# Reading a minibinder interface on a Streptomycetaceae hydrolase

The target, a hydrolase from Streptomycetaceae or one domain of it: MLWVPGPLRKDGSRKKPRVALVHRPKYDDWSLPKGKLDPGEGWREAALREVLEETGMHCVLGEELPTQHYRVQGRPKEVRYWAAVPTGGTFRPNREVDRLEWLPPRRAEERLTHPRDRVLIDALLELLLAERRGAHRSGGSRSSDR

The starting binder, 73 residues long: MTLLYLFTELSARGLDAIYGELDEEEFLKKLQEYVSKFGKYINERYNINEISKEDMIKLSEEFAEKMKKEEKQ

The two are predicted to dock like this:
């Protein structure tokens, strides 16, 4: 999941972060950029490749978000997600993804075609809240998350 | 606080220092450009996943000044 900070309000406070959603014309759906492991590929490598292929963006991966398990047309599917920040590249429409939109969390949850994906937005918000708390406390616990 | 969170906050602060308040569309456009350039600036000197927080803050200040001068032309 690609995210960025929100703009400032007129009072100087920060608006909520924005997340990138992608529209896939083949399925006529809105979803998060996602990593699917190919044979012989590492999980983080797959996530970076999928983000670049779908969004045209290079990114840095942060914390892993909850792994999603569900069925598509009766076939089991496992999709792993990371919080990620774009560091390069630009979006260009392609055969898999024709639109990309940056949305605040509530709008992103409303836009997502599949309700099961909403938990990833909630998980991102929880992660960002935890990061803010860690910024207040110097010498906080060391994270070993992958 | 992780390096990813710090990088992202520093990018937004740098953009704010250069442009002040922007509407949503313009903010997102310029932030994406800024994050891309700042990320490249860091990677030319360090691995972005391994840079110290202190060094990242220092680079963010240097980069924001660089971008501010370029905007003035």
């Amino acid at each position: 999941m690609l995210w960025v900070p929100g703009p400032l309000r007129k009072d100087g406070s920060r608006k909520k972060p924005r997340v990138a959603l992608v529209h896939r014309p083949k399925y006529d759906d809105w979803s998060l950029p996602k990593g699917k492991l190919d044979p012989g590929e590492g999980w983080r490598e797959a996530a970076l490749r999928e983000v670049l292929e779908e969004t045209g963006m290079h990114c840095v991966l942060g914390e892993e978000l909850p792994t999603q398990h569900y069925r598509v047309q009766g076939r089991p599917k496992e999709v792993r997600y990371w919080a990620a920040v774009p560091t390069g590249g630009t979006f260009r429409p392609n055969r898999e993804v024709d639109r990309l939109e940056w949305l605040p969390p509530r709008r992103a949850e409303e836009r997502l075609t599949h309700p099961r994906d909403r938990v990833l937005i909630d998980a991102l918000l929880e992660l960002l809240l935890a990061e803010r708390r860690g910024a207040h406390r110097s010498g906080g616990s060391r994270s070993s998350d992958r | 606080m992780t390096l990813l969170y710090l990088f992202t906050e520093l990018s937004a602060r740098g953009l704010d220092a250069i442009y002040g308040e922007l509407d949503e569309e313009e903010f997102l456009k310029k932030l994406q450009e800024y994050v891309s350039k700042f990320g490249k600036y860091i990677n030319e000197r360090y691995n972005i996943n391994e840079i110290s927080k202190e060094d990242m803050i220092k680079l963010s200040e240097e980069f924001a000044e660089k971008m501010k001068k370029e905007e003035k032309q």

The site combines target strands carrying W3, V4, R18, V60, V85 and W102 with a loop region running from P5 to K15 and a helix around E131. The binder lays two helices against it. All structures and outcomes here come from computer prediction rather than from experiment.

Each round compares a variant with the incumbent, the best design so far. Mutations always refer to the binder.

## 1. D16K

D16, in the binder's first helix, rests against target L8 and forms a salt bridge with target R14. Will D16K let the binder engage the target more strongly?

No, less strongly, according to the prediction, so the starting design stays. The lysine cannot be placed with confidence. Reversing the charge probably turns an attraction to target R14 into a repulsion.

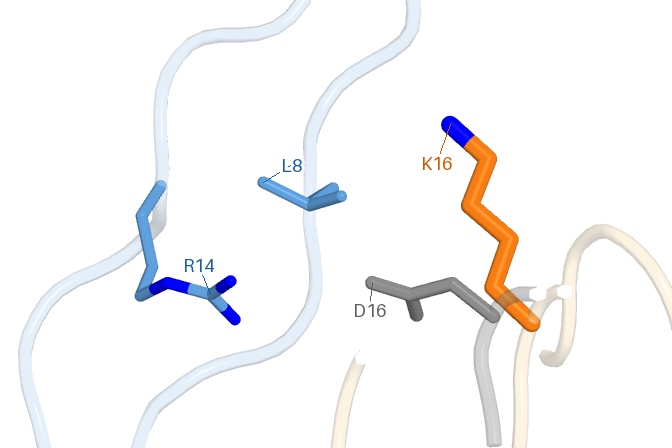
D16K beside target L8 and R14, with the old side chain gray, the new one orange and target residues blue. The close-ups each come from a single predicted structure, whose polar contacts are dashed; some don't hold up in repeat predictions, and the text doesn't count them.

## 2. K40E

K40, in the binder's second helix, has no lasting contact with the target. Does the K40E variant bind more tightly than the incumbent?

No, predicted binding is essentially unchanged, and the mutation is dropped. The new residue hydrogen-bonds to target T87, but backbone to backbone, a link that does not call for an acidic side chain.

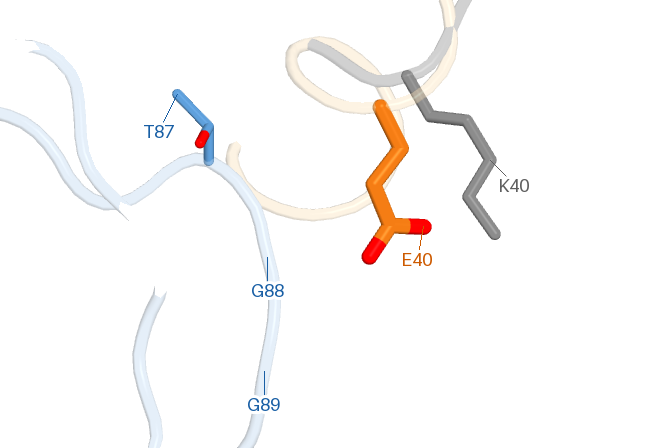
K40E with target T87, G88 and G89.

## 3. F27H

Binder F27, in the second helix, lies against the target loop at P5, G6 and P7. Does F27H gain or lose affinity?

It gains predicted affinity and becomes the incumbent. Histidine still touches target G6 and P7 and hydrogen-bonds to the backbone of P5 and G6, while binder Q32 picks up a hydrogen bond to the backbone of target G89. A polar ring may suit the loop's exposed backbone, at least in this version of the binder.

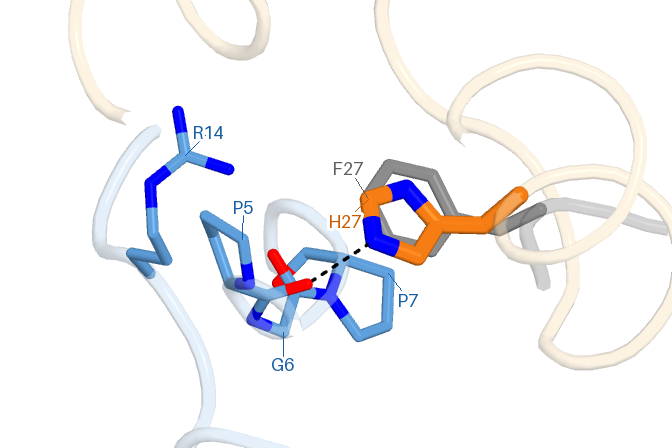
F27H with target P5, G6, P7 and R14.

## 4. Y5H and L28V

Binder Y5, in the first helix, leans on target E131, and binder L28, in the second, sits against target R18 and W102. Would Y5H with L28V tighten or loosen the grip?

Loosen it, in the prediction, so neither is kept. The histidine still meets target E131, but the valine reaches only W102, and binder Q32 loses its bond to target G89. Valine may be too short to span its site, though the loss cannot be assigned to either mutation alone.

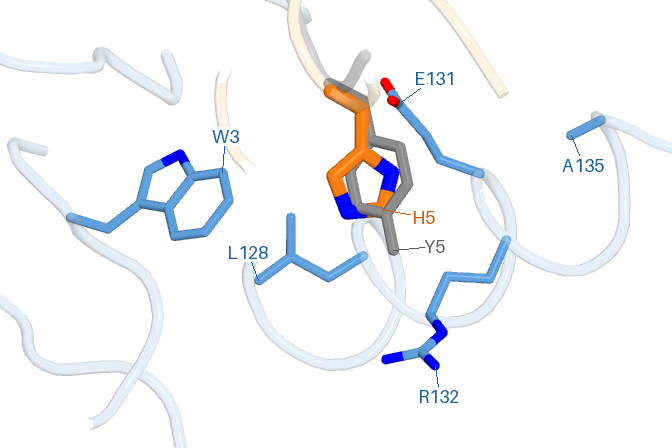
Y5H with target W3, L128, E131, R132 and A135.

## 5. T8A and Q32L

Binder T8, in the first helix, touches target W3 and P5. Binder Q32, in the second, hydrogen-bonds to the backbone of target G89. Will T8A with Q32L make the binder engage more strongly?

Yes, far more strongly as modelled, and both join the incumbent. Alanine keeps the contacts with target W3 and P5, and leucine settles against target W102. Binder L4 now also reaches target W3, G62 and A83. Binder H27 gives up its bond to target P5, and binder V35 and S36 lose their hold on target T87.

Nonpolar side chains plausibly suit these tryptophan surfaces better than polar ones, which are costly to strip of water. The credit belongs to the pair.

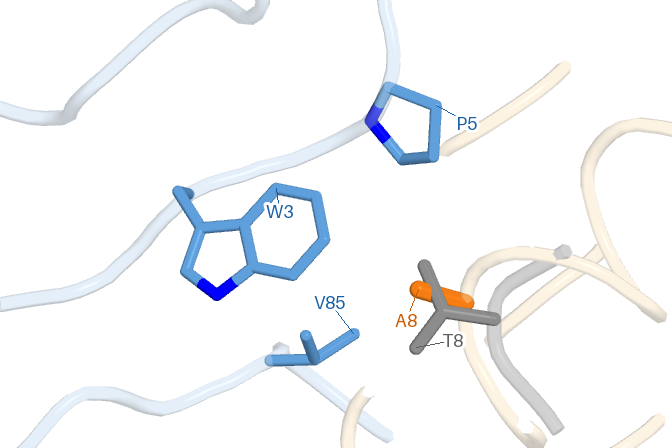
T8A with target W3, P5 and V85.

## 6. T2S and A12S

T2, in the binder's opening loop, touches target E63 and E131 and hydrogen-bonds to E131 through its backbone. Binder A12, in the first helix, rests on target P5. Does a variant with T2S and A12S bind more tightly?

No, computed binding is about the same, and the incumbent stands. Binder S2 bonds to target E131 through both side chain and backbone, but loses the threonine's packing. Binder S12 stays on target P5 and adds a hydrogen bond to R14. Binder F7 and N49 also reach target V60, with N49 bonding to the backbone of target L61. The new polar bonds may do little more than replace bonds to water.

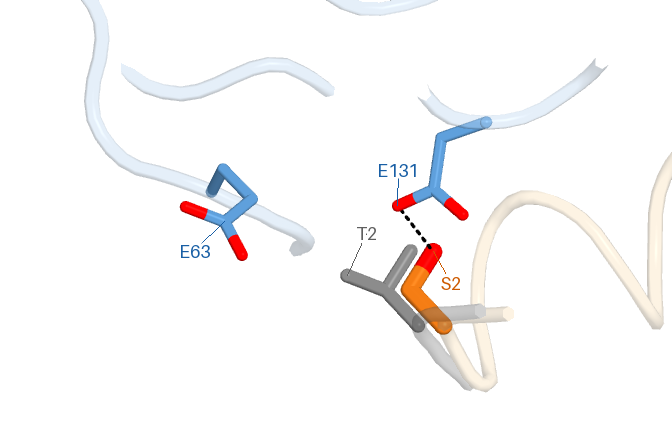
T2S with target E63 and E131.

## 7. S36V

Binder S36, in the second helix, only grazes target T87, G88 and G89. Does S36V gain or lose affinity?

Neither; predicted affinity is conserved, and serine stays. Valine rests against target G88, but a glycine probably offers too little nonpolar surface to reward it.

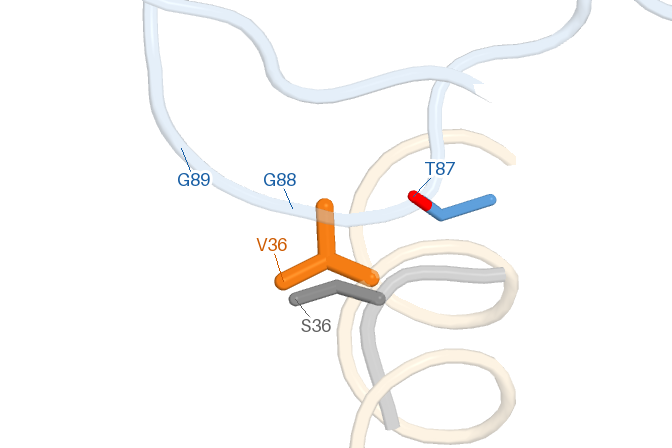
S36V with target T87, G88 and G89.

## 8. L28Y

Binder L28 lies against target R18 and W102. Would L28Y tighten or loosen the grip?

It is predicted to loosen it, so leucine remains. Tyrosine leaves target W102 and lies along V4, G6, P7 and R18, hydrogen-bonding to the backbone of target K16. Binder E24 and H27 lose their hydrogen bonds to target R18. In exchange, binder E9 and E25 form salt bridges with target R14 and R18 respectively, and binder F7 meets target V60. These additions apparently cannot repay leaving the tryptophan and disturbing the bonds around the arginine.

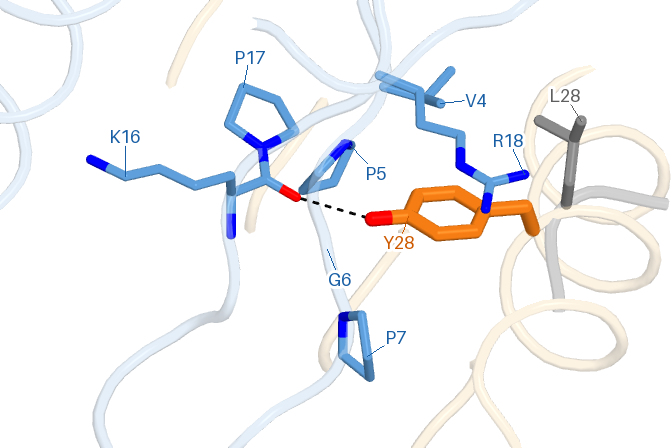
L28Y with target V4 to P7 and K16 to R18.

## 9. E21D

E21, in the loop between the binder's first two helices, touches target K10. Will E21D let the binder engage more strongly?

No, about as strongly in the model, and it is not kept. The shorter aspartate finds no stable partner, and binder H27 slips off target G6. This suggests that the lysine contact contributes little.

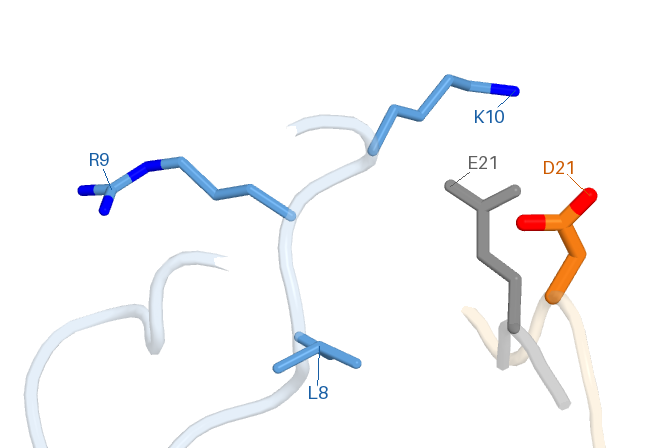
E21D with target L8, R9 and K10.

## 10. L4A

Binder L4, early in the first helix, sits among target W3, V60, G62, A83, A84 and V85. Does the L4A variant bind more tightly than the incumbent?

Yes, it is predicted to bind more tightly, and it takes over as incumbent. Alanine touches only target V60, but binder T2 now reaches target G62, and binder Y5 reaches target W3 and L128. A smaller side chain seems to let this end of the helix seat better. A residue with many contacts may still be holding its neighbours away.

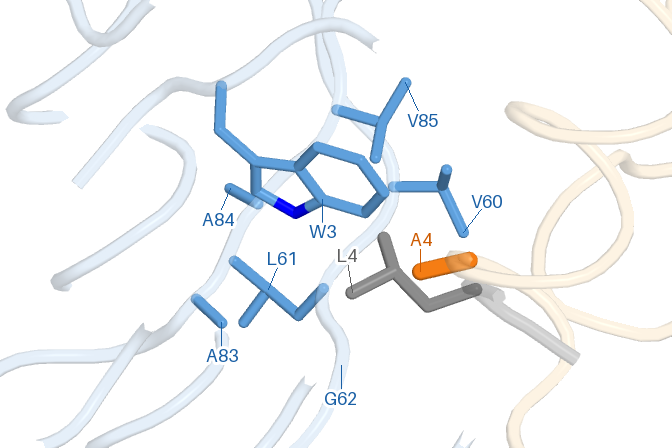
L4A with target W3, V60, L61, G62, A83, A84 and V85.

## 11. A4R

Binder A4 now touches just target V60. Does A4R gain or lose affinity?

It loses a great deal of predicted affinity, and alanine stays. Arginine stretches across target V60, L61 and G62 and hydrogen-bonds to the L61 backbone. Binder I48 gains contact with target V60, while binder T2 loses target G62. The likely cost is bulk and charge forced into a tight, mostly nonpolar spot, which fits alanine also outranking leucine.

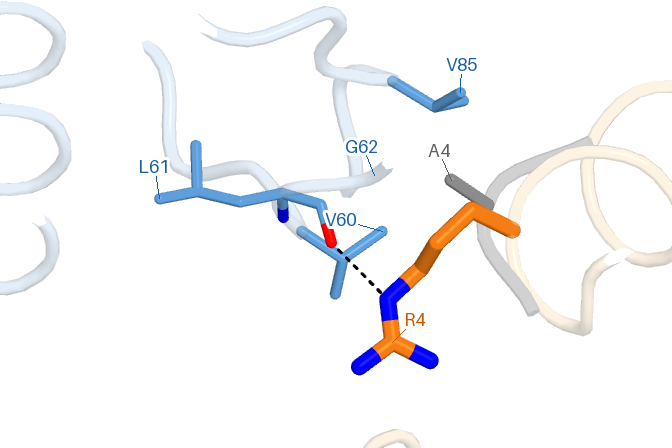
A4R with target V60, L61, G62 and V85.

## 12. E21V

Binder E21 still lies against target K10. Would E21V tighten or loosen the grip?

Neither, the prediction suggests, and the incumbent holds. Valine touches the same lysine without any charge, so charge pairing appears unimportant here.

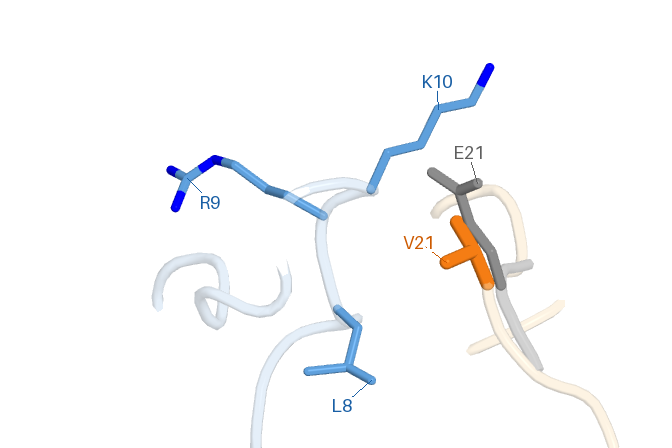
E21V with target L8, R9 and K10.

## 13. T2S

Binder T2 touches target G62, E63 and E131, and bonds to E131 through backbone and side chain. Will T2S alone make the binder engage more strongly?

No, it is expected to engage about as strongly, so threonine remains. Serine keeps the hydrogen bonds but sheds the packing, and binder F7 gains contact with target V60. Threonine's methyl group looks dispensable.

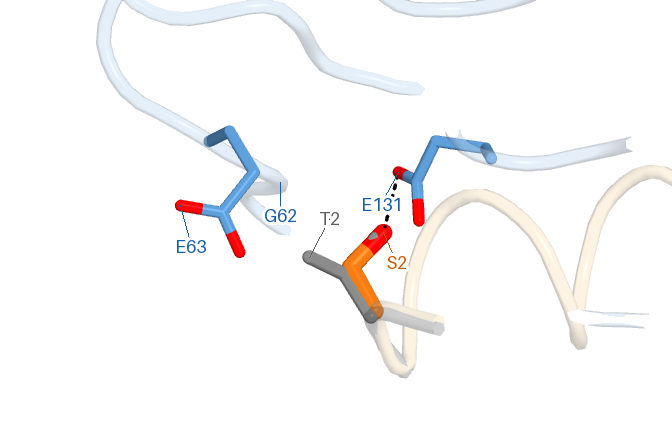
T2S with target G62, E63 and E131.

## 14. G39H

Binder G39, in the second helix, only brushes target T87. Does the G39H variant bind more tightly?

No, modelled binding hardly moves, and glycine stays. Histidine lies against target T87 and binder L32 reaches target P86, but binder I48 and V35 lose those respective partners, and binder T2 loses target G62. Contacts seem to be traded with no net benefit.

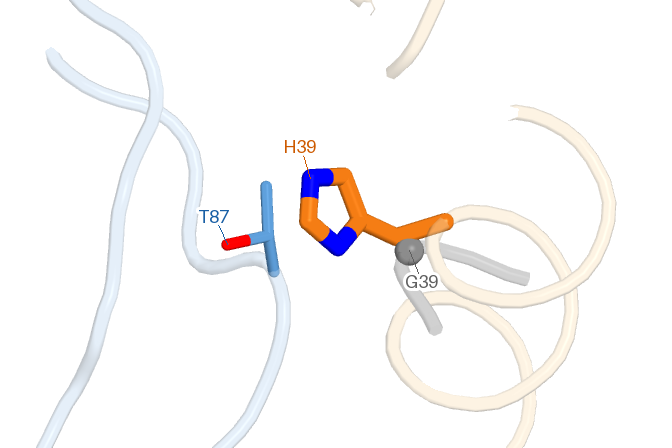
G39H with target T87.

## 15. E21Q

Binder E21 has target K10 as its partner. Does E21Q, which swaps the acid for an amide, gain or lose affinity?

Neither; computed affinity is conserved, and the mutation is set aside. Glutamine keeps the lysine contact and hydrogen-bonds to the backbone of target L8 and R9. Between loops that are probably well hydrated, such bonds may be worth little.

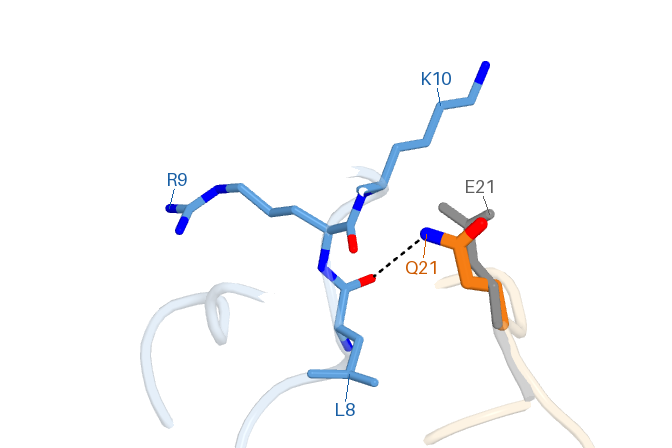
E21Q with target L8, R9 and K10.

## 16. Y5R and E21I

Binder Y5 lies against target W3, L128, E131 and R132, and binder E21 against target K10. Would Y5R with E21I tighten or loosen the grip?

Likely neither, by the prediction, so the incumbent is unchanged. Arginine keeps the tyrosine's partners except target R132 and adds a salt bridge to target E63, while isoleucine still touches the lysine. Binder M1 loses target A135, however, and binder T2 loses its hydrogen bonds to target E131. The new bridge may be offset by a looser chain end.

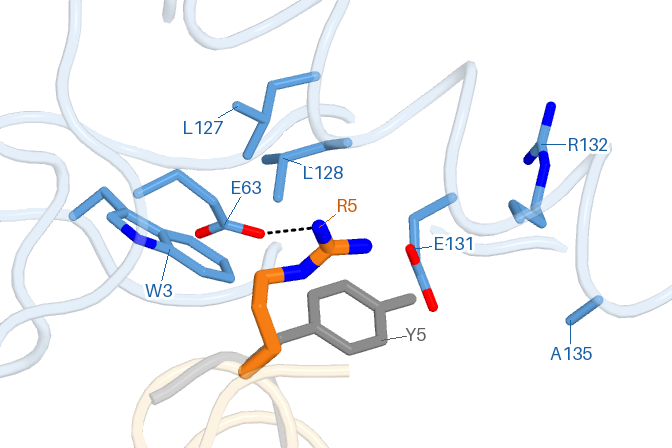
Y5R with target W3, E63, L127, L128, E131, R132 and A135.

## 17. H27F

Binder H27 now rests on target G6 and P7 and hydrogen-bonds to target R18. Will H27F, restoring the starting residue, let the binder engage more strongly?

No, about as strongly as modelled, and histidine stays. Phenylalanine covers target P5, G6 and P7, while binder E24 loses its backbone bond to target R18 and binder L28 no longer touches that arginine. Histidine's advantage in round 3 seems to depend on the surrounding sequence; the contacts do not explain why it fades.

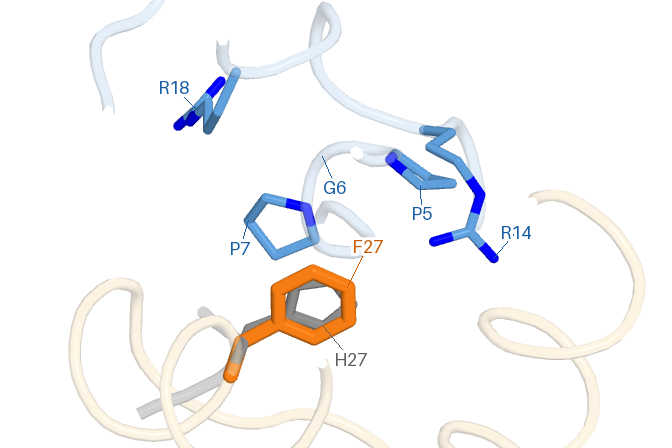
H27F with target P5, G6, P7, R14 and R18.

## 18. A17D

Binder A17, in the first helix, makes no consistent contact with the target. Does the A17D variant bind more tightly?

No, predicted binding is essentially unchanged, and alanine is retained. Aspartate finds no partner either, presumably because it lies too far from the target.

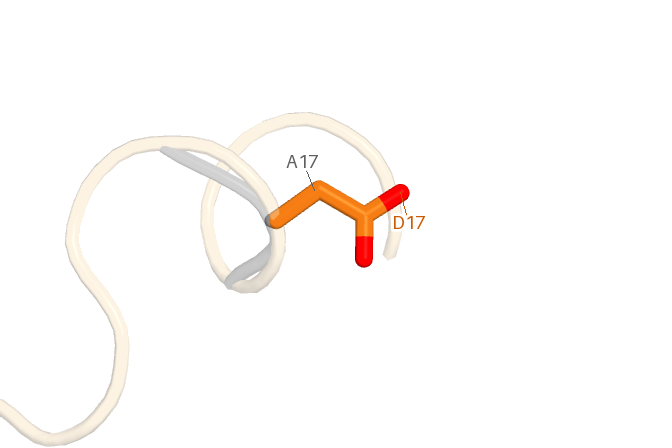
A17D, with no target residue near enough to be drawn.

## The final design and what the target wants

The best design is the incumbent from round 10. It carries L4A, T8A, F27H and Q32L, and is predicted to bind far better than the start, with a confidently modelled interface.

Its sequence: MTLAYLFAELSARGLDAIYGELDEEEHLKKLLEYVSKFGKYINERYNINEISKEDMIKLSEEFAEKMKKEEKQ

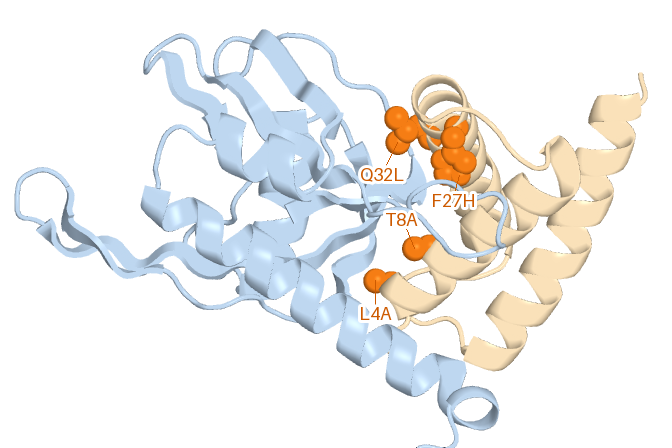
The final complex, with the target pale blue, the binder pale orange and side chains that differ from the start as orange spheres.

On the binder's first helix, the predictions favor alanine at position 4, facing target V60, over leucine and especially over arginine. They favor aspartate at 16, opposite target R14, over a positive charge. Alanine at binder position 8, against target W3 and P5, and leucine at 32 in the second helix, against target W102, bring a large predicted gain as a pair.

Also on the second helix, the predictions favor leucine at 28, spanning target R18 and W102. Tyrosine is best avoided there, and valine is suspect, though it appears only alongside Y5H. Binder position 27 lays a ring on the target loop at G6 and P7, with histidine matching or beating phenylalanine.

Binder positions 2, 17, 21, 36, 39 and 40 tolerate the substitutions tried, and A12S and Y5R are tolerated within their pairs. Overall, the predictions favor nonpolar side chains sized to fit the target's strands, and often give little reward for extra polar contacts around the edge.